Edits to a helical minibinder against a Devosia glycosyltransferase

The target was a glycosyltransferase from an unclassified Devosia, possibly one domain of the protein.

Target sequence: MILVTVGSLLPFDRLITLMDDWAARHPQIKVFAQIGSGRYVPRHMQFLRMEENDAFLLRLERASLVVAHAGIGTILDATALGKPMVLVPRRAEWGEHTTDHQSQTARTLLGRPGIAICDRVSDISRCIRDVTGATSRQDGFSNAAPADFIARLRTALLA

Starting binder sequence: MSEEIREAAEEGEEVMEQAFDEAEERGMSEEEEDEYLRSVFDAAEAQFRELVREYLRERRRRQ

Predicted starting complex, target first:
């Protein structure tokens, strides 16, 4: 399962529409989205707006991949639970945040195993492939996500 | 316990916001700022990871 989250307060319809389009093209992959206060209603993935922190942590623990805004709290949660991540930074120029601190945060994470930064909507499939590729191409056999999930995801992305 | 994790994540956000402000006030170059922010994030992550490990241990003891 891929978990999509925009964090707790600000809408992020750009991320939600991006992942809804992706889910439409990959119906064999389960996607669940926390959409917050956004106006776009997904048509190709399951979603909710908000949930209690305990419920969110359980959902995050069950996730094989996280696609999220580049908020520090979200990043800390996912990395502490060993989840591969695709980060889509909010942009101040598009009214998504008051600053570009998410882009600066994402830049500090460049090169970390299991994290990809998706600055453009056209890059989402590449970013997902990159994080699954990194975990499966390490020397030795260590893997951040279940091997069968990664194999299914790679097949879907190459099709 | 999950409330403590949420509070720690919020504290990590505050620490990073202060680091952004500090880098700007000091007039750091882009390279200096990136290195500084990375060091602050690494410290926050290490502290946060320990808290999450304790949460998982406590939850396993309960069921």
């Amino acid at each position: 399962m891929i978990l999509v989250t925009v964090g707790s307060l600000l809408p992020f319809d750009r991320l939600i529409t991006l992942m809804d389009d992706w889910a439409a093209r990959h119906p064999q992959i389960k996607v669940f989205a926390q959409i917050g206060s956004g106006r776009y209603v997904p048509r190709h993935m399951q979603f909710l707006r908000m949930e209690e922190n305990d419920a969110f942590l359980l959902r995050l623990e069950r996730a094989s991949l996280v696609v999220a805004h580049a908020g520090i709290g979200t990043i800390l949660d996912a990395t502490a639970l060993g989840k591969p991540m695709v980060l889509v930074p909010r942009r101040a120029e598009w009214g998504e945040h008051t600053t570009d601190h998410q882009s600066q945060t994402a830049r500090t994470l460049l090169g970390r195993p299991g994290i990809a930064i998706c600055d453009r909507v056209s890059d989402i499939s590449r970013c997902i492939r990159d994080v699954t590729g990194a975990t499966s191409r390490q020397d030795g056999f260590s893997n951040a996500a279940p091997a069968d999930f990664i194999a299914r995801l790679r097949t879907a992305l190459l099709a | 316990m999950s409330e403590e994790i949420r509070e720690a994540a919020e504290e990590g956000e505050e620490v990073m916001e202060q680091a952004f402000d500090e880098a700007e006030e000091r007039g750091m170059s882009e390279e200096e700022e990136d290195e500084y922010l990375r060091s602050v994030f690494d410290a926050a992550e290490a502290q946060f990871r320990e808290l999450v490990r304790e949460y998982l241990r406590e939850r396993r003891r309960r069921q």

All structures and outcomes below came from prediction, and none from measurement.

Round 1 changed the binder from A to Q at position 9 and from D to E at position 34. A9 had grazed target G73 and L76, and D34 had formed a salt bridge with target R107. The prediction was essentially unchanged, so the starting design remained the reference, the best design so far. Q9 gained a hydrogen bond to target D77 while E34 lost the salt bridge, and the two effects may have cancelled.

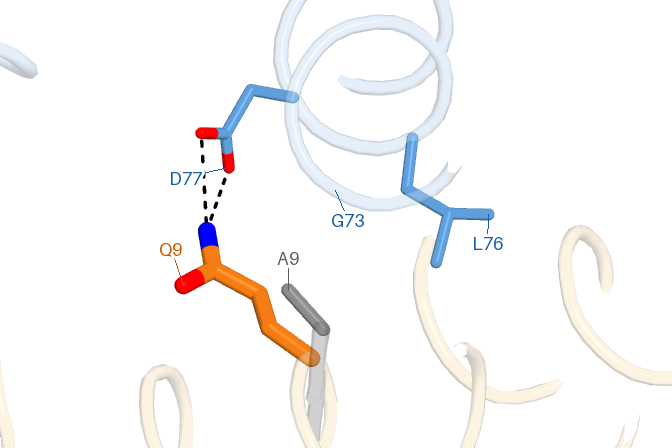
A to Q at position 9 beside target G73, L76 and D77, with the old side chain gray, the new one orange and target residues blue. The close-ups each come from a single predicted structure, whose polar contacts are dashed; some don't hold up in repeat predictions, and the text doesn't count them.

Round 2 combined M to R at position 16 with R to W at position 38. M16 had rested on target I72, while R38 had lain against target T108 and hydrogen-bonded to its backbone. A large predicted loss followed, and the binder could not be placed reliably. A charge beside a hydrophobic residue, or a bulky ring at a polar contact, could have been responsible.

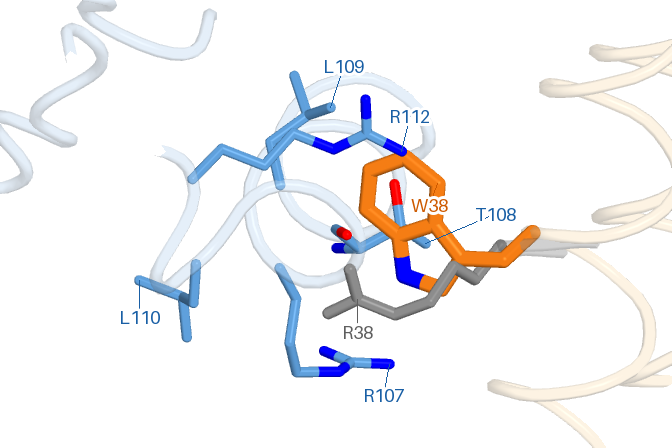
R to W at position 38, overlaid on the reference pose near target R107, T108 and R112.

Round 3 introduced S to R at position 2, I to M at position 5 and E to K at position 45. S2 had hydrogen-bonded to target N53 and D54, and I5 had touched target L57. E45 had contacted target L76 and T79 and formed a salt bridge with target R112. The predicted loss was large, with no dependable binding position. Reversing the charge near target R112 was a plausible cause, though it was not tested alone.

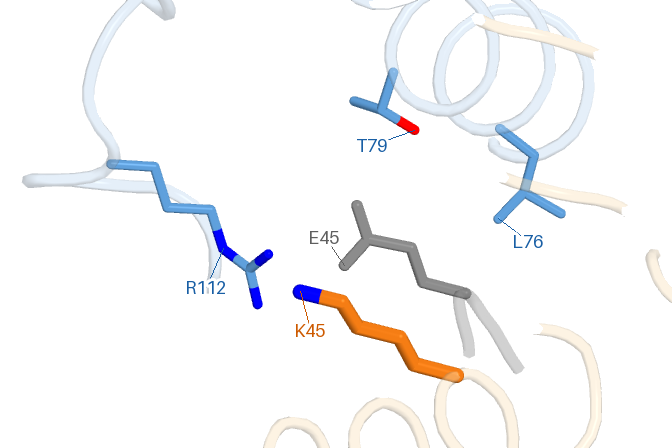
E to K at position 45, overlaid on the reference pose with target L76, T79 and R112.

In round 4, the edits were L to A at position 37, R to F at position 38 and E to D at position 45. L37 had brushed target Q104 and T108, and R38 and E45 held the contacts described above. This gave a large predicted loss and left the binder's placement uncertain. F38 could offer no side-chain hydrogen bond, and the shorter D45 may have fallen short of its partners.

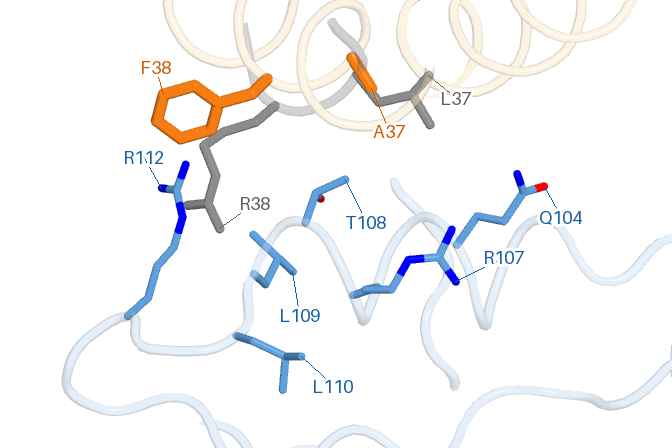
R to F at position 38 and L to A at position 37, overlaid on the reference pose near target Q104, T108 and R112.

Round 5 tested S to N at position 2, E to Y at position 17 and Y to L at position 55. S2 had bonded to target N53 and D54, E17 had hydrogen-bonded to target H101, and Y55 had lightly touched target E61. The result was a predicted loss. No trustworthy complex emerged to show which edit mattered.

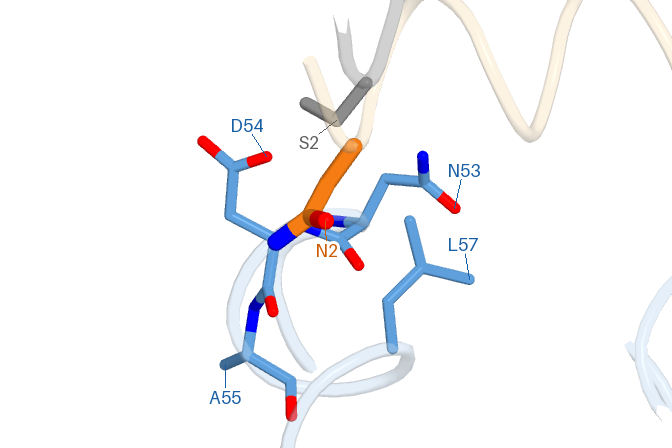
S to N at position 2, overlaid on the reference pose beside target N53, D54 and L57.

Round 6 paired I to V at position 5 with F to M at position 20. I5 had lain on target L57, and F20 on target H101 and Q104. The pair brought a predicted gain and became the reference. V5 kept its contact, M20 additionally reached target T105, and binder Y55 settled on target L57. Better packing may have outweighed the hydrogen bonds lost from binder E13 and E17 to target G73 and H101.

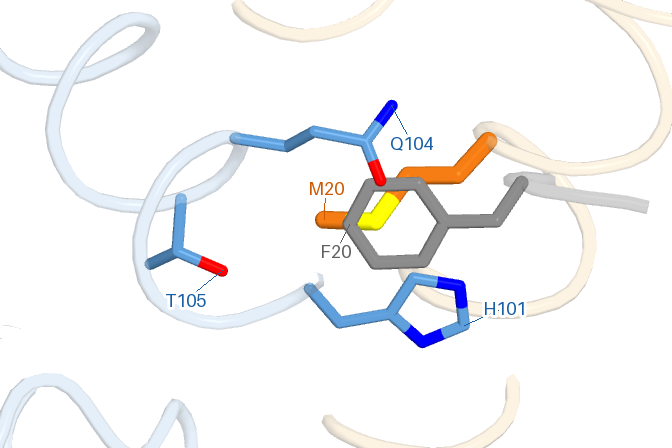
F to M at position 20, with target H101, Q104 and T105.

Round 7 made the reverse edit, M to F at position 20, where M20 had touched target H101, Q104 and T105. A predicted loss resulted, and M20 was kept. The binder shifted and recovered those two hydrogen bonds, but F20 missed target T105. This single edit showed that methionine was favored over phenylalanine, probably because its flexible chain fitted where a rigid ring could not.

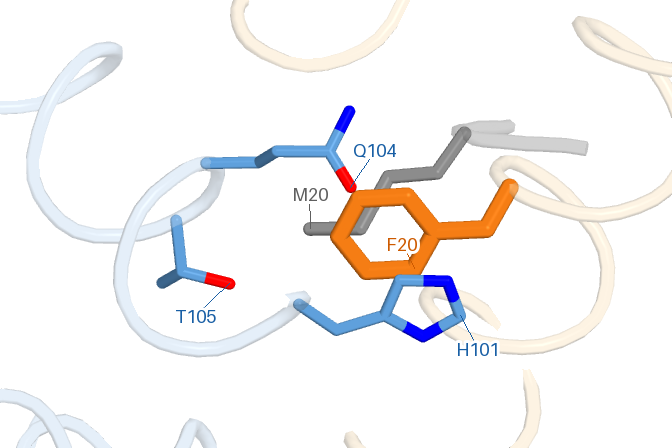
M to F at position 20, with target H101, Q104 and T105.

Round 8 changed E to Y at position 45, which in the current reference lay against target T79. The outcome was a predicted loss. Y45 touched target L76, T79, A80 and F141 and hydrogen-bonded to the backbone of T79, but the binder moved. Its V5 left target L57, its F41 left target R112, and its R38 came close to that like-charged arginine. The ring's local contacts apparently came at the expense of the wider fit.

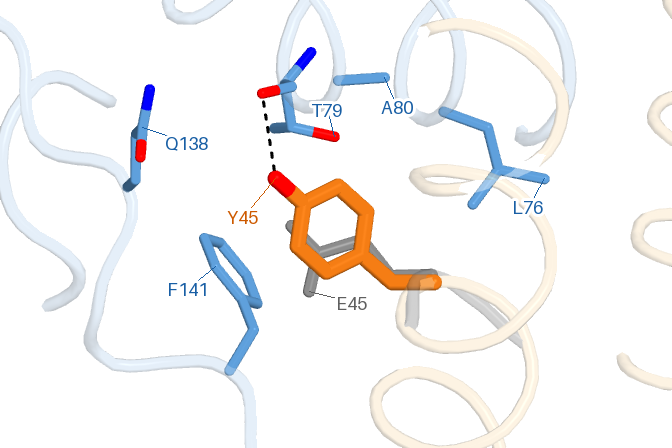
E to Y at position 45 near target L76, T79, A80 and F141, with the old binder overlaid on the new pose.

Round 9 combined M to V at position 16 with M to L at position 20. These methionines had covered target I72 and the target patch of H101, Q104 and T105, respectively. The variant suffered a large predicted loss and had no reliable placement. Both replacements stayed hydrophobic, suggesting that reach or shape mattered at one or both sites.

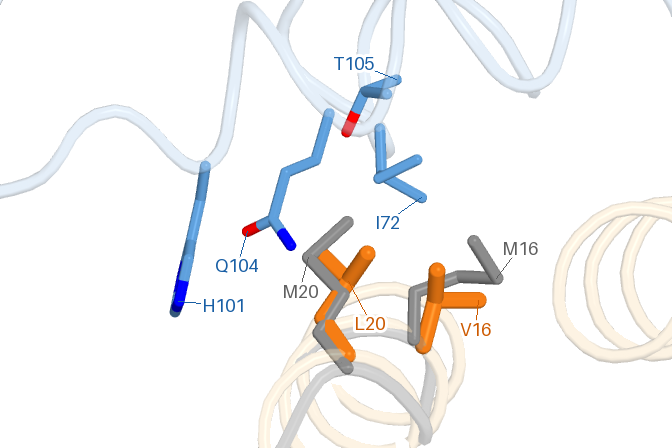
M to L at position 20 and M to V at position 16, overlaid on the reference pose with target I72, H101, Q104 and T105.

Round 10 comprised S to N at position 2, M to V at position 16 and R to Y at position 59. S2 had bonded to target N53 and D54, and M16 had touched target I72. R59 had lain on target L58 and formed a salt bridge with target E61. The predicted loss was large, and the binding position was unresolved. Tyrosine could not preserve the salt bridge, but the other two edits had also appeared in earlier losses.

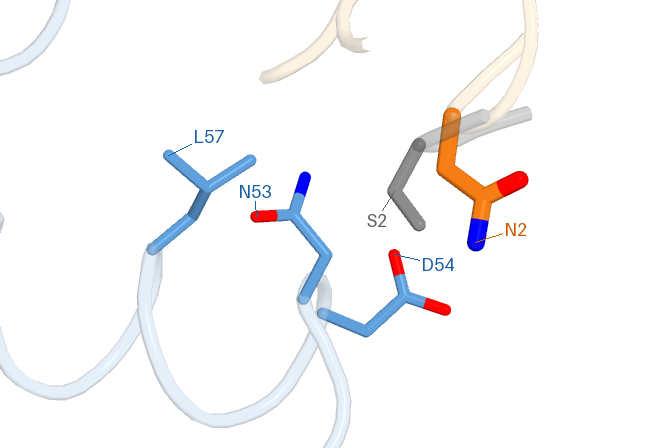
S to N at position 2, overlaid on the reference pose near target N53, D54 and L57.

In round 11, D to Y at position 34 replaced the salt-bridge partner of target R107. It produced a predicted loss. The binder shifted and Y34 lay on target T108, a contact that seemingly did not compensate for the missing charge pair.

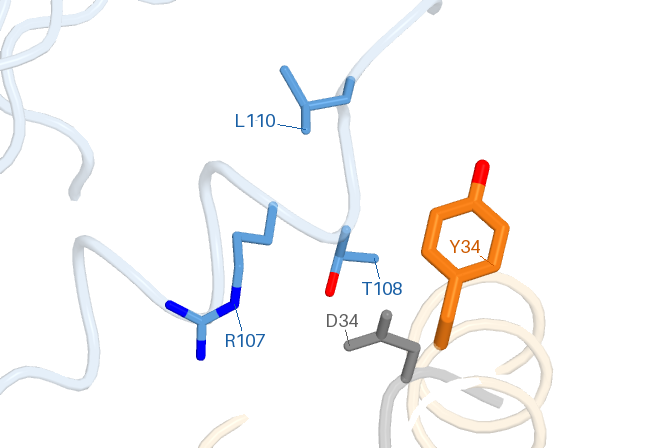
D to Y at position 34, with target R107, T108 and L110.

Round 12 brought together S to A at position 2, M to I at position 20 and D to N at position 42. S2 had bonded to target N53 and D54, M20 had reached target H101, Q104 and T105, and D42 had formed a salt bridge with target R112. Together they gave a predicted loss. In the shifted complex, A2 lacked the hydrogen bonds, I20 missed target T105, and N42 made only a hydrogen bond to target R112. Any of these could have contributed, despite a new bond from binder E24 to target Q104.

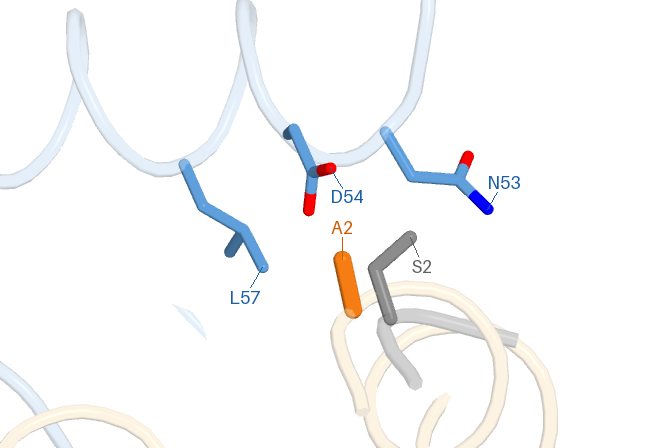
S to A at position 2, beside target N53, D54 and L57.

Round 13 tested F to H at position 48, where the phenyl ring had rested on target L76, D77 and A80. A large predicted gain made this variant the reference. H48 still lay on target L76 and now hydrogen-bonded to target D77. Histidine probably suited this mixed surface by keeping a ring against the leucine while giving the carboxylate a polar partner.

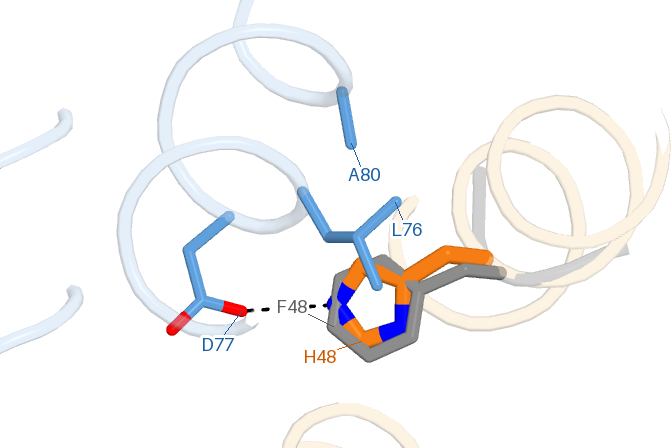
F to H at position 48, with target L76, D77 and A80.

Round 14 changed E to M at position 54, a binder site with no consistent target contact. The prediction was about level, and the edit was not kept. M54 likewise stayed clear of the target, and the loss of a hydrogen bond from binder S2 to the backbone of target D54 had little apparent cost.

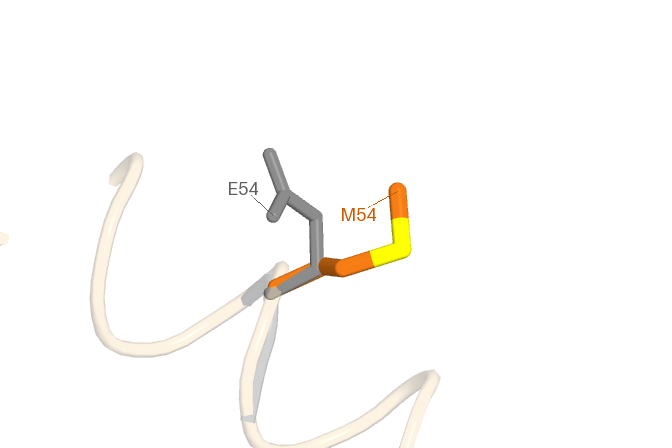
E to M at position 54, with no target residue close enough to be drawn.

Round 15 introduced A to I at position 9, F to S at position 41 and R to Y at position 49. A9 had sat on target G73, and R49 had grazed target A80 and F141. F41 had nestled among target I72, I75, L76, L109 and R112. There was a large predicted loss, with no credible placement. Removing the ring from that hydrophobic cluster seemed the likeliest cause, although the other edits could have contributed.

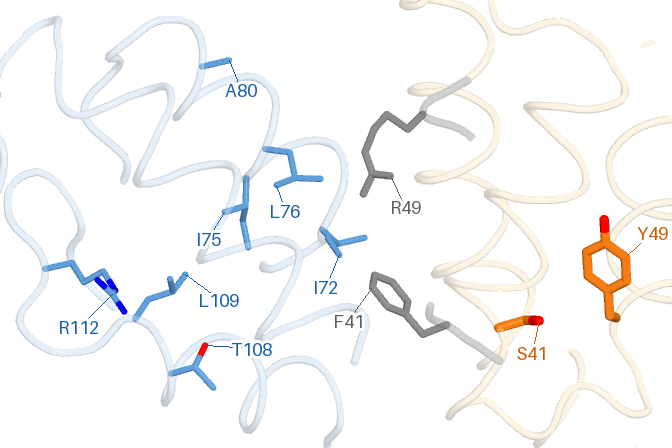
F to S at position 41 and R to Y at position 49, near target I72, I75, L76, A80, L109 and R112.

In round 16, R to K at position 53 altered a binder residue that had no lasting target contact. The prediction showed no clear change, and the reference stood. K53 kept the charge and also stayed off the target, which probably explained the tolerance.

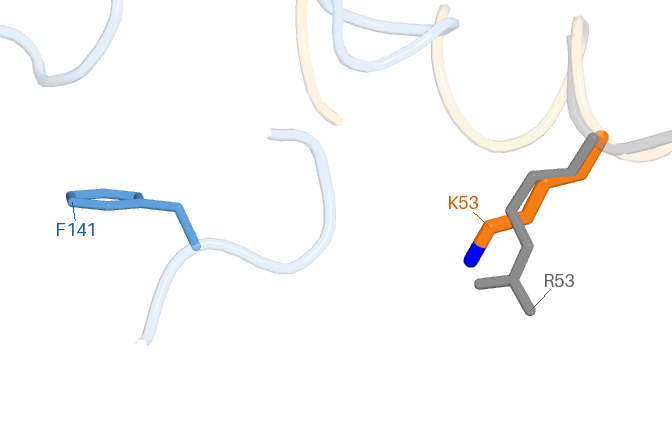
R to K at position 53, with target F141.

Round 17 combined E to Q at position 30, R to N at position 38 and L to R at position 56. E30 had made no regular target contact, R38 had hydrogen-bonded to the backbone of target T108, and L56 had touched target L81. This set yielded a predicted gain and was carried forward. Q30 met target R107, and N38 kept the backbone bond while adding one to target R112. R56 retained target L81 and formed a salt bridge with target E61, and binder R49 settled on target A80. Less positive charge near target R112 and the new charge pair may both have helped, but no edit was isolated.

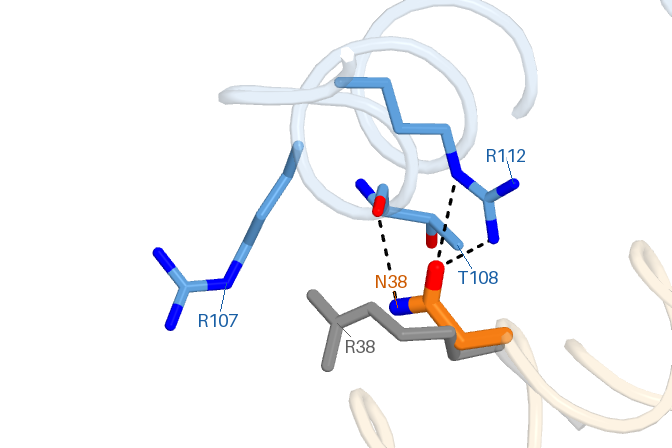
R to N at position 38, with target R107, T108 and R112.

The round 17 design was the best overall, with a confidently modelled interface and a large predicted gain over the start. It carried binder residues V5, M20, Q30, N38, H48 and R56.

Final binder sequence: MSEEVREAAEEGEEVMEQAMDEAEERGMSQEEEDEYLNSVFDAAEAQHRELVREYRRERRRRQ

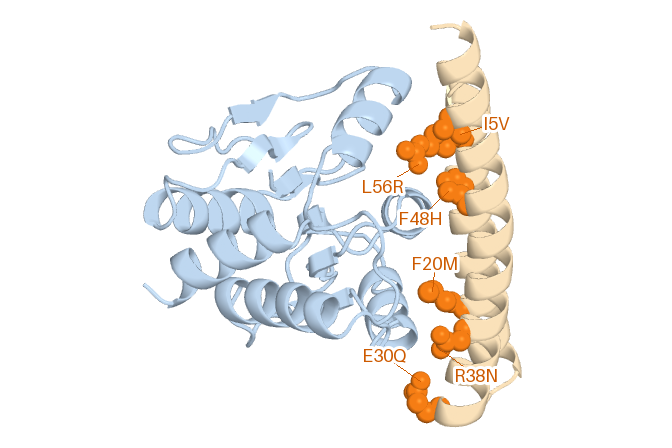
The whole final complex, with the target pale blue, the binder pale orange and side chains that differ from the start as orange spheres.

The predictions favored a hydrophobic center bordered by well-matched polar groups. Binder F41 filled the cluster around target I72, I75, L76 and L109, with M16 also covering target I72, although neither was edited alone. Single edits gave the firmest evidence. They favored a flexible methionine at binder position 20 against target H101, Q104 and T105, a hydrogen-bonding histidine at 48 beside target D77, and aspartate at 34 opposite target R107.

Around that center, the favored design placed binder D42 and a small polar N38 by target R112, R56 and R59 by target E61, and S2 by target N53 and D54, all supported only by combined edits. The predictions disfavored aromatic rings at binder positions 20, 34 and 45. With less certainty, they also argued against a ring at 38, a positive charge at 45, and smaller side chains at 16 or 41. The edits at binder positions 53 and 54, away from the interface, made little difference.